# Side-chain swaps in a minibinder against an acyltransferase

The site on this acyltransferase, from a bacterium of the Terrabacteria group, posed a mixed chemical problem. Greasy side chains lay beside exposed backbone groups and charged residues, much of it in loops. A binder had to cover the nonpolar surface without leaving the polar groups short of partners.

Target sequence: MWSLPTITGQGDVAARLRVGPICRFNVGCFLNLGSSITIGRHVGFGQQVMLLTETHAIGPADYRSGQLTPKPVVIGDGCWIGARATILPGVTIGPGSVVAAGAVVTKDVPPNTLVGGVPARVLRPLPTESGARKAESAPRSPLHEAQP

Starting minibinder, 75 residues: SSALNIEMDEDDPKEDAYQFAMIAHALAQNELKQGDFEKVEKILEDLEDQAEETDDPEIAELYLKVIRKFRKKMQ

The two are predicted to dock like this:
């Protein structure tokens, strides 16, 4: 069952969001669009995933939340982002990767890689073989990404 | 020019429609909170374009429900 994600941001927020085909957002996802979020095709999000694109520079001791610093988030094709994962500003998650539930991703994730933990670390590589040999290989979409 | 950058897969039009409507709804809700009625209307125009483009009446009604909801809120 799909649920509305919460989207926040000021200005032309719609222009900063790109979503590929056949993505799934489970209950309670949160997308902060202070900078751009680009999501590829066939990306699945577990419950309460947070995509964050705004942070602050670390300021002086008497006011640590310094200058607002927007940084984009990119989620590659085919990724599975586990429940309650948090993707920090500026992170790119390479295609085919999995973020374990509860992880806080602070750095880019290579393609076809399982990461987990707080902060997230590489746990293991994932197979690069397509799902064509499995029952779910029946084509729903032969197109990868359409461009106008 | 479209207000929404949501790609669709013509091989699965019902899944595409649910995704499009859901994202459009969430974006329109944020713009309404900001009081930016013009941006809400641009999002609704994209929904209208999609409703006119489909020949599936269930898909068209899905988009129209979102449009009606927001136009009522802005009265």
């Amino acid at each position: 069952m799909w649920s509305l994600p919460t989207i926040t941001g000021q200005g032309d927020v719609a222009a900063r969001l790109r979503v590929g085909p056949i993505c799934r957002f489970n209950v309670g996802c949160f997308l902060n669009l202070g900078s751009s979020i680009t999501i590829g095709r066939h990306v699945g999000f577990g419950q309460q995933v947070m995509l964050l694109t705004e942070t602050h520079a670390i300021g002086p001791a008497d006011y640590r939340s310094g200058q607002l610093t927007p940084k984009p988030v990119v989620i590659g094709d085919g990724c599975w982002i586990g429940a309650r994962a948090t993707i920090l500003p500026g992170v790119t998650i390479g295609p085919g990767s999995v973020v374990a539930a509860g992880a806080v991703v602070t750095k880019d994730v290579p393609p076809n890689t399982l990461v987990g933990g707080v902060p997230a670390r590489v746990l293991r590589p994932l197979p690069t073989e397509s799902g064509a040999r499995k029952a779910e290989s029946a084509p729903r979409s032969p197109l990868h990404e359409a461009q106008p | 020019s479209s207000a929404l950058n949501i790609e669709m897969d013509e091989d699965d039009p019902k899944e595409d429609a649910y995704q499009f409507a859901m994202i459009a709804h969430a974006l329109a809700q944020n713009e309404l909170k900001q009081g930016d009625f013009e941006k809400v209307e641009k999002i609704l125009e994209d929904l209208e374009d999609q409703a006119e483009e489909t020949d599936d009446p269930e898909i068209a009604e899905l988009y129209l429900k979102v449009i009606r909801k927001f136009r009522k809120k802005m009265q």

The binder's N-terminal loop paired with the backbone of target Val19, its first helix lay across the site, and its second helix reached target Asp12. Each variant was compared with the parent sequence, meaning the best design up to that point, and every swap was in the binder. All structures and binding effects described here were computed, not measured.

## p.Asp16Thr and p.Ala26Asn

Predicted binding was much weaker with this pair, and no reliable complex emerged. Binder Asp16 had only grazed the target, whereas Ala26 had rested against target Pro5 and Ile7. A larger, polar asparagine may have suited that nonpolar spot poorly, but the swaps were not tested separately.

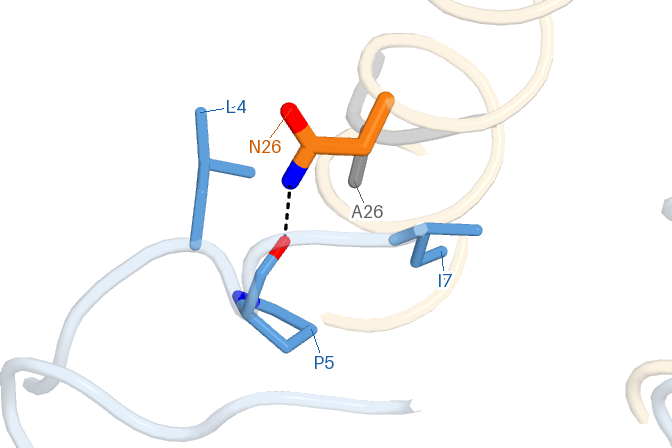
Close-up of p.Ala26Asn near target Leu4, Pro5 and Ile7, with the old side chain gray, the new one orange and target residues blue. Only one of the repeated predictions is pictured each time, with dashes for its possible hydrogen bonds; the text counts only contacts that most of the models share.

## p.Ile6Val, p.Asp16Thr, p.Glu31Ala and p.Lys39Phe

These four swaps made predicted binding far weaker and left the binder's placement uncertain. Binder Lys39 had lain against target Asp12, so phenylalanine removed a positive charge beside an acid. The other three positions had made only marginal contact, and no single cause could be assigned.

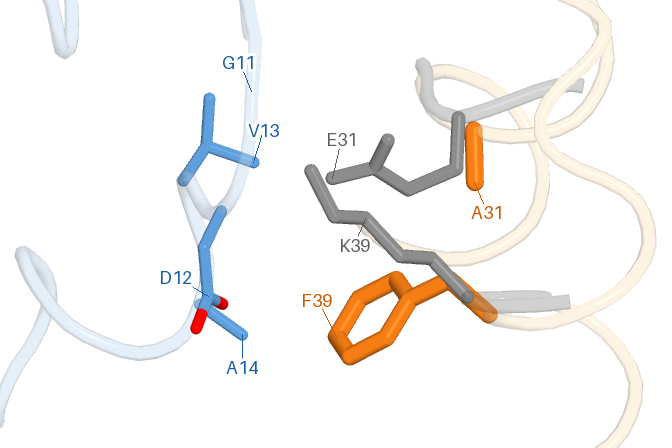
The swaps p.Lys39Phe and p.Glu31Ala with target Gly11, Asp12, Val13 and Ala14.

## p.Glu7Arg and p.Glu15Leu

Replacing both glutamates gave weaker predicted binding. Binder Arg7 kept the backbone pairing with target Val19 but brought a positive charge close to target Arg18. Binder Leu15 gave up a salt bridge to target Arg24 for contact with target Trp2 and Ile22. Both swaps plausibly worsened the charge match with this arginine-bearing surface.

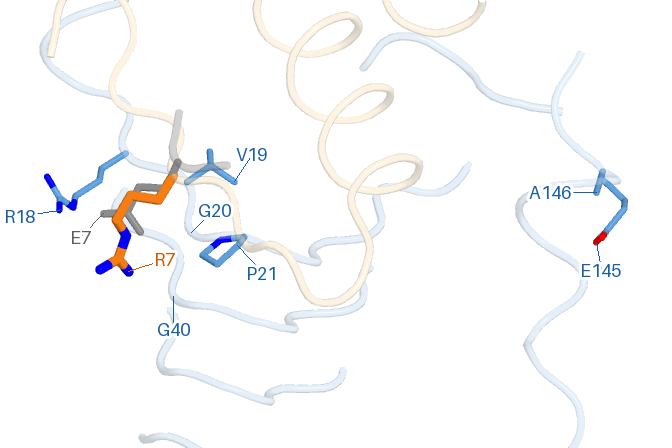
The swap p.Glu7Arg beside target Arg18, Val19, Gly20 and Pro21.

## p.Gln34Glu

With p.Gln34Glu, predicted binding was essentially unchanged, and the parent sequence stayed. Binder Gln34 had hydrogen-bonded to the backbone of target Gly9 and Gly11, while glutamate only brushed that loop. The salt bridge from binder Glu15 to target Arg24 also disappeared, so these polar contacts apparently mattered little here.

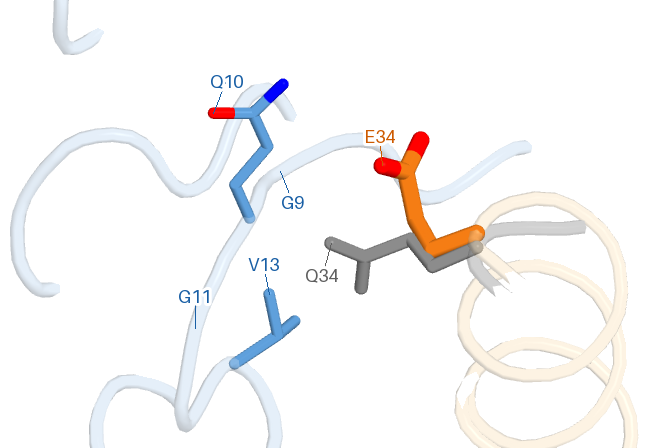
The swap p.Gln34Glu next to target Gly9, Gln10, Gly11 and Val13.

## p.Leu27Phe

The swap p.Leu27Phe led to weaker predicted binding. Like leucine, the ring touched target Ile7, Val13, Ala14 and Leu17, and it also reached target Leu33. Despite new polar contacts elsewhere, binder Gln19 and Asn30 lost hydrogen bonds to the target backbone, and binder Ala26 lost touch with target Ile7. The extra bulk may have displaced the helix.

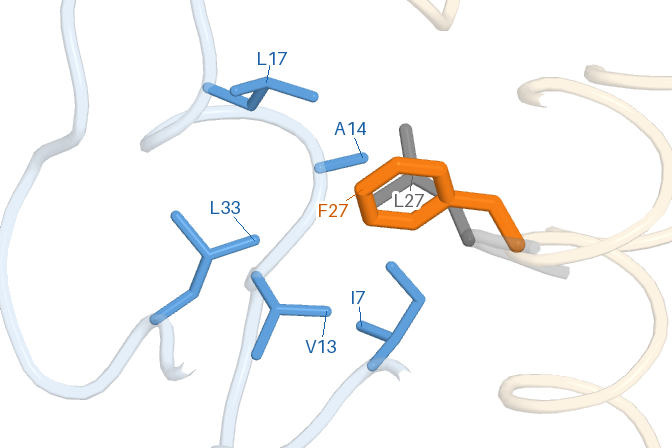
The swap p.Leu27Phe among target Ile7, Val13, Ala14, Leu17 and Leu33.

## p.Asn5Val, p.Asp9Asn, p.Asp11Glu and p.Gln19Glu

Predicted binding became much weaker in this variant, which had no dependable docked structure. Binder Asn5 had hydrogen-bonded to the backbone of target Ala14, and binder Asp9 had formed a salt bridge with target Arg41. Binder Asp11 had no lasting contact. At position 19, a charge replaced an amide nestled against target Trp2 and Cys23, one of several possible penalties.

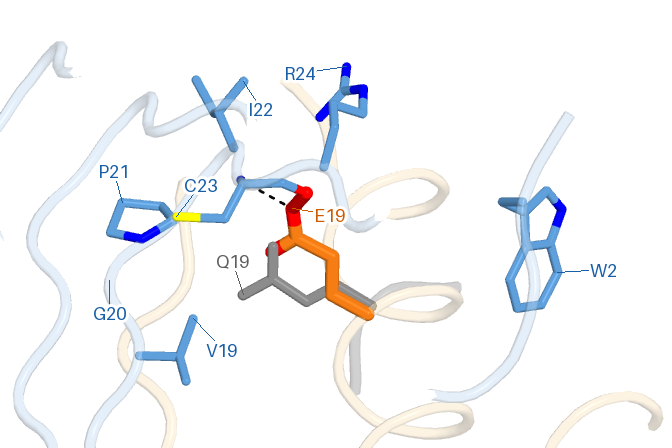
The swap p.Gln19Glu with target Trp2 and the stretch from Val19 to Arg24.

## p.Ile23Ser

On its own, p.Ile23Ser made predicted binding far weaker, and the binder found no convincing position. Binder Ile23 had pressed against target Phe25. Small, polar serine probably left that aromatic surface uncovered, suggesting that this position needed a substantial hydrophobic side chain.

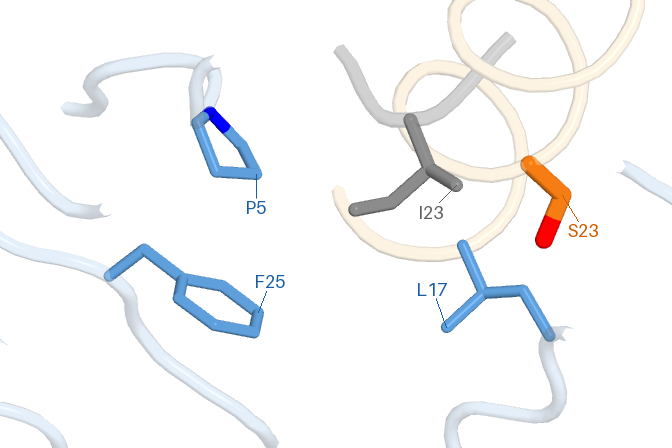
The swap p.Ile23Ser near target Pro5, Leu17 and Phe25.

## p.Asp9Ser and p.Ala26Ile

Much weaker predicted binding followed these swaps, with no trustworthy model of the complex. Serine removed the binder's acidic partner for target Arg41, and isoleucine added bulk where alanine had met target Pro5 and Ile7. Together with the asparagine variant, this hinted at limited room at binder position 26, although neither swap was isolated.

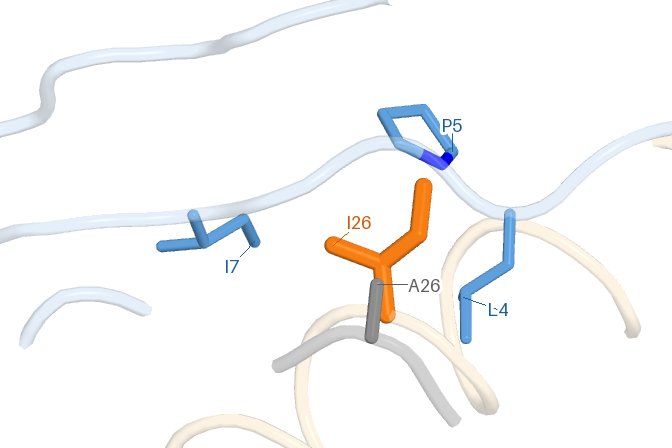
The swap p.Ala26Ile facing target Leu4, Pro5 and Ile7.

## p.Ile6Leu

The conservative swap p.Ile6Leu yielded weaker predicted binding. Leucine made fuller contact with target Val19 than isoleucine had, and binder Glu15 gained a hydrogen bond to target Trp2. These added contacts did not explain the decline.

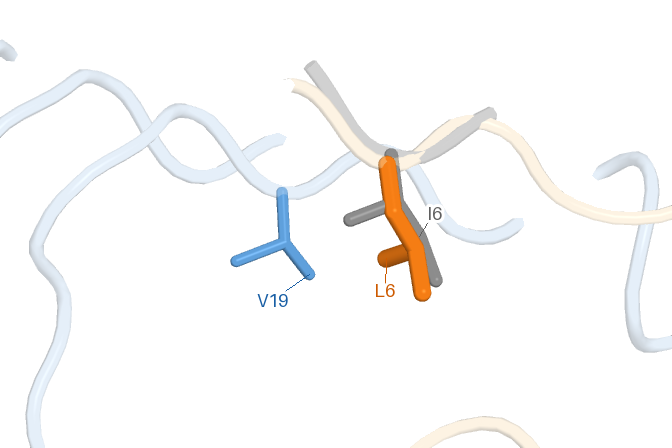
The swap p.Ile6Leu alongside target Val19.

## p.Glu7Gln and p.Asp11Gly

For this pair, predicted binding was far weaker. Binder Gln7 retained the backbone pairing with target Val19 and the contact with target Gly20, while position 11 still made no steady contact. The contacts therefore offered no explanation, though losing two negative charges or loosening the loop with glycine might have contributed.

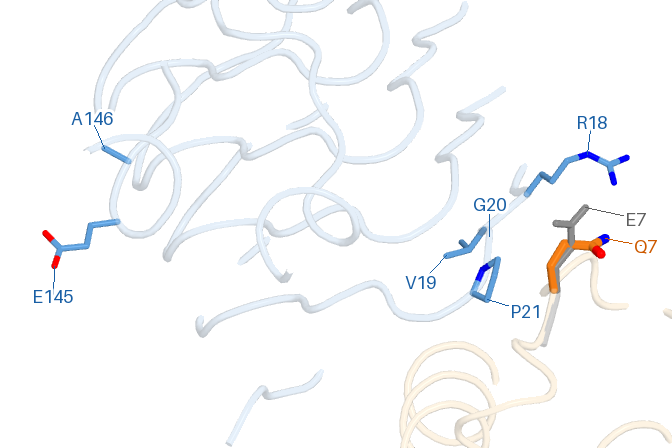
The swap p.Glu7Gln with target Arg18, Val19, Gly20 and Pro21.

## p.Asn5Gly and p.Tyr18Val

Shrinking these two side chains resulted in weaker predicted binding. Binder Gly5 still paired with target Val19 but lost the contact with target Arg18 and the hydrogen bond to target Ala14. Binder Val18 scarcely reached target Trp2, and binder Leu27 lost contact with target Leu17. The reduced coverage was a likely cause.

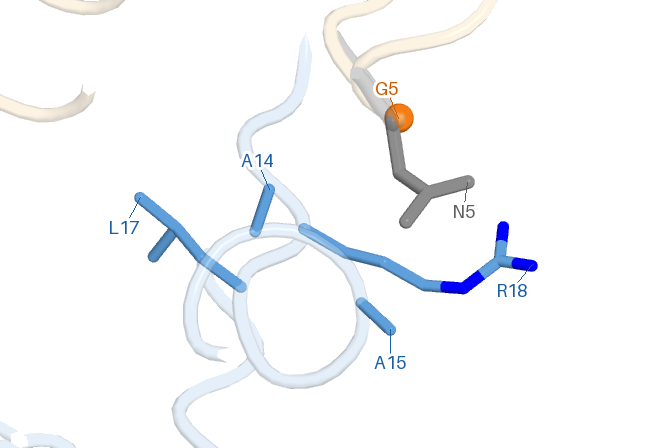
The swap p.Asn5Gly near target Ala14, Ala15, Leu17 and Arg18.

## p.Gln19Ala and p.Leu27Asp

Predicted binding was far weaker after these swaps, and the docking became unreliable. Alanine could not supply the side-chain hydrogen bonding of binder Gln19. Aspartate introduced a charge where binder Leu27 had sat among target Ile7, Val13, Ala14 and Leu17. Burying it would probably have been costly, but its share of the loss was unknown.

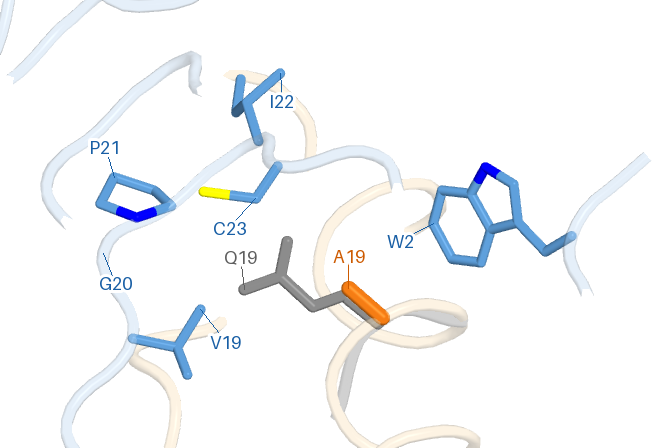
The swap p.Gln19Ala near target Trp2 and Val19 to Cys23, with the variant laid onto the earlier design's pose.

## p.Met8Ile

Predicted binding was stronger with p.Met8Ile, and this variant became the parent sequence. Both side chains merely skimmed target Pro21, but binder Ile6, Glu7 and Glu15 gained contact with target Val19, Pro21 and Arg24, respectively. Binder Asp9 lost its hold on target Pro21 and Arg41, and binder Gln19 its hydrogen bond to target Gly20. Beta-branched isoleucine may have acted indirectly by reshaping the loop.

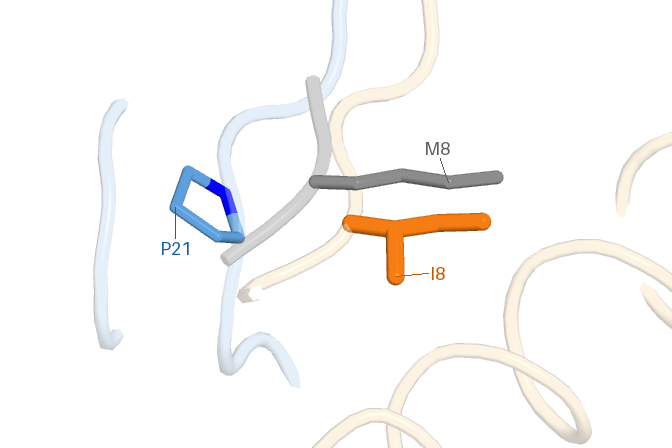
The swap p.Met8Ile beside target Pro21.

## p.Met22Ile

The same exchange in the first helix, p.Met22Ile, gave weaker predicted binding. Binder Met22 had stretched across target Trp2, Ser3, Leu4 and Pro5, whereas isoleucine reached only the last two. Hydrogen bonds to the target backbone also shifted, with binder Asn30 gaining one and Glu31 losing one. Methionine's flexible length seemed the better fit.

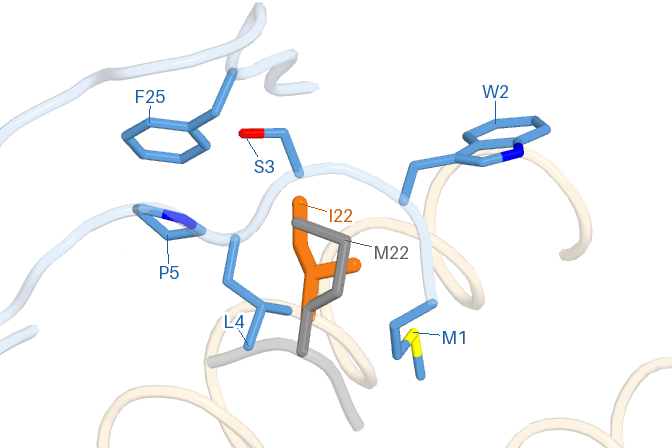
The swap p.Met22Ile with target Met1 to Pro5 and Phe25.

## p.Asn5Gln, p.Glu15Pro, p.Leu27Asn and p.Lys39Phe

This combination produced much weaker predicted binding and no credible bound arrangement. Proline removed the salt bridge to target Arg24 and could have disturbed the helix, while asparagine put a polar group in the hydrophobic seat of binder Leu27. The swaps at positions 5 and 39, beside target Arg18 and Asp12 respectively, could not be judged separately.

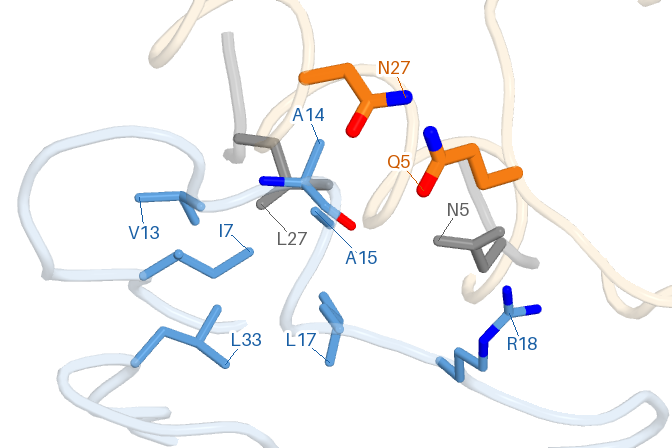
The swaps p.Asn5Gln and p.Leu27Asn with target Ile7, Val13, Ala14, Leu17 and Arg18.

## p.Asn5His, p.Asp12His, p.Gln19Met and p.Glu31Lys

Together these swaps gave stronger predicted binding, and all four entered the parent sequence. Binder His5 added contact with target Ala15, and binder His12 newly reached target Ile22. Binder Met19 settled against target Cys23, Arg24 and Phe25, which glutamine had only grazed in the parent sequence. Binder Lys31 removed a negative charge near target Asp12 and hydrogen-bonded to the backbone of target Gly11. The salt bridge to target Arg41 returned, though some packing elsewhere was lost. Better coverage and charge matching may both have helped.

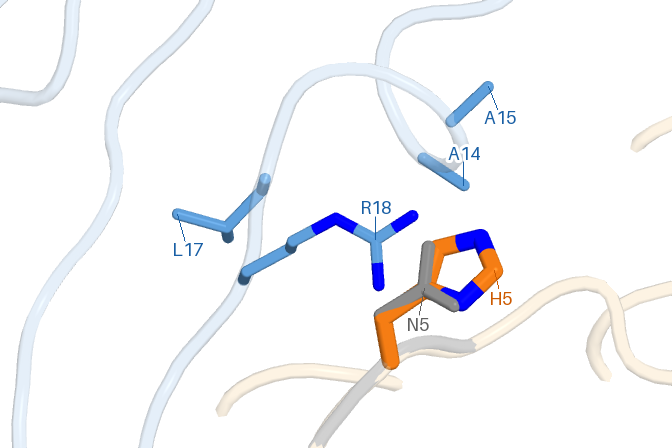
The swap p.Asn5His near target Ala14, Ala15, Leu17 and Arg18.

## p.Ile23Leu and p.Lys39Tyr

Predicted binding was stronger with this pair, which was carried into the parent sequence. Binder Leu23 kept the contact with target Phe25 and added target Val19. Binder Tyr39 lay against target Asp12 and Ala14, hydrogen-bonding to Asp12 and to the backbone of target Val13 and Ala14. Its hydroxyl, absent from phenylalanine, plausibly suited this polar edge, but neither swap could be credited alone.

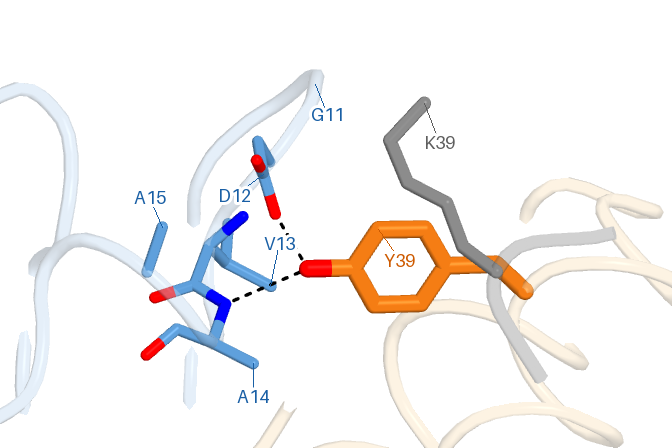
The swap p.Lys39Tyr with target Gly11, Asp12, Val13, Ala14 and Ala15.

## p.Asp49Ala

The swap p.Asp49Ala left predicted binding about the same and was not kept. Neither side chain at this position in the binder's second helix made steady contact with the target, consistent with the lack of effect.

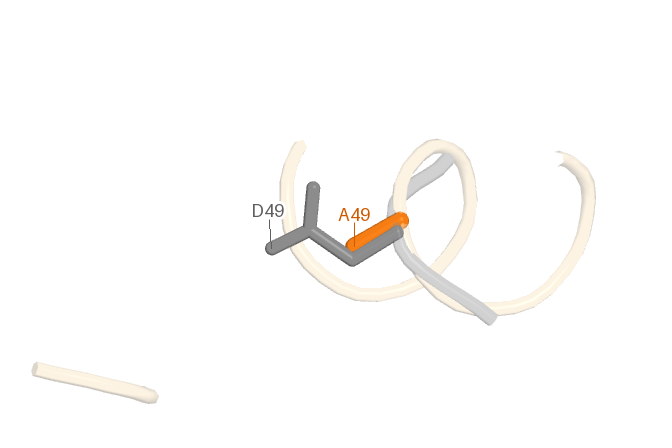
The swap p.Asp49Ala, with no target residue close enough to be drawn.

## What the predictions favored against this target

The best design carried p.Asn5His, p.Met8Ile, p.Asp12His, p.Gln19Met, p.Ile23Leu, p.Glu31Lys and p.Lys39Tyr. Its predicted binding was far stronger than that of the starting design, and its interface was modelled with confidence.

Final sequence: SSALHIEIDEDHPKEDAYMFAMLAHALAQNKLKQGDFEYVEKILEDLEDQAEETDDPEIAELYLKVIRKFRKKMQ

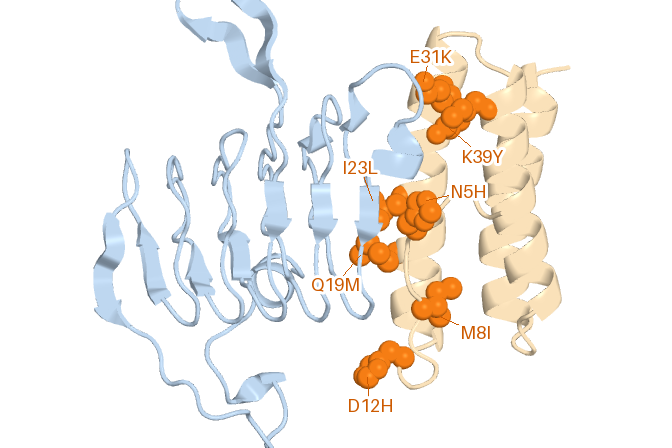
The whole final complex, with the target pale blue, the binder pale orange and side chains that differ from the start shown as orange spheres.

The predictions favored a closely fitted hydrophobic face on the binder's first helix. The clearest preferences were flexible methionine at position 22 for the target's N-terminus, a sizeable aliphatic residue at 23 for target Phe25, and leucine at 27 for the patch around target Ile7 and Leu17. Combined swaps suggested, less firmly, an aromatic residue at 18, methionine at 19 and small alanine at 26.

Around that face, the favored binder loop paired with target Val19 through positions 5 and 7, held isoleucine at 6 and 8, and carried histidine at 5 and 12. Acids at binder positions 7, 9 and 15 appeared to suit the target's arginines, while binder Lys31 and Tyr39 offered hydrogen-bond donors near target Asp12. The predictions argued against small polar residues in the hydrophobic center, extra bulk at 27, shorter reach at 22 and, more tentatively, like charges placed side by side.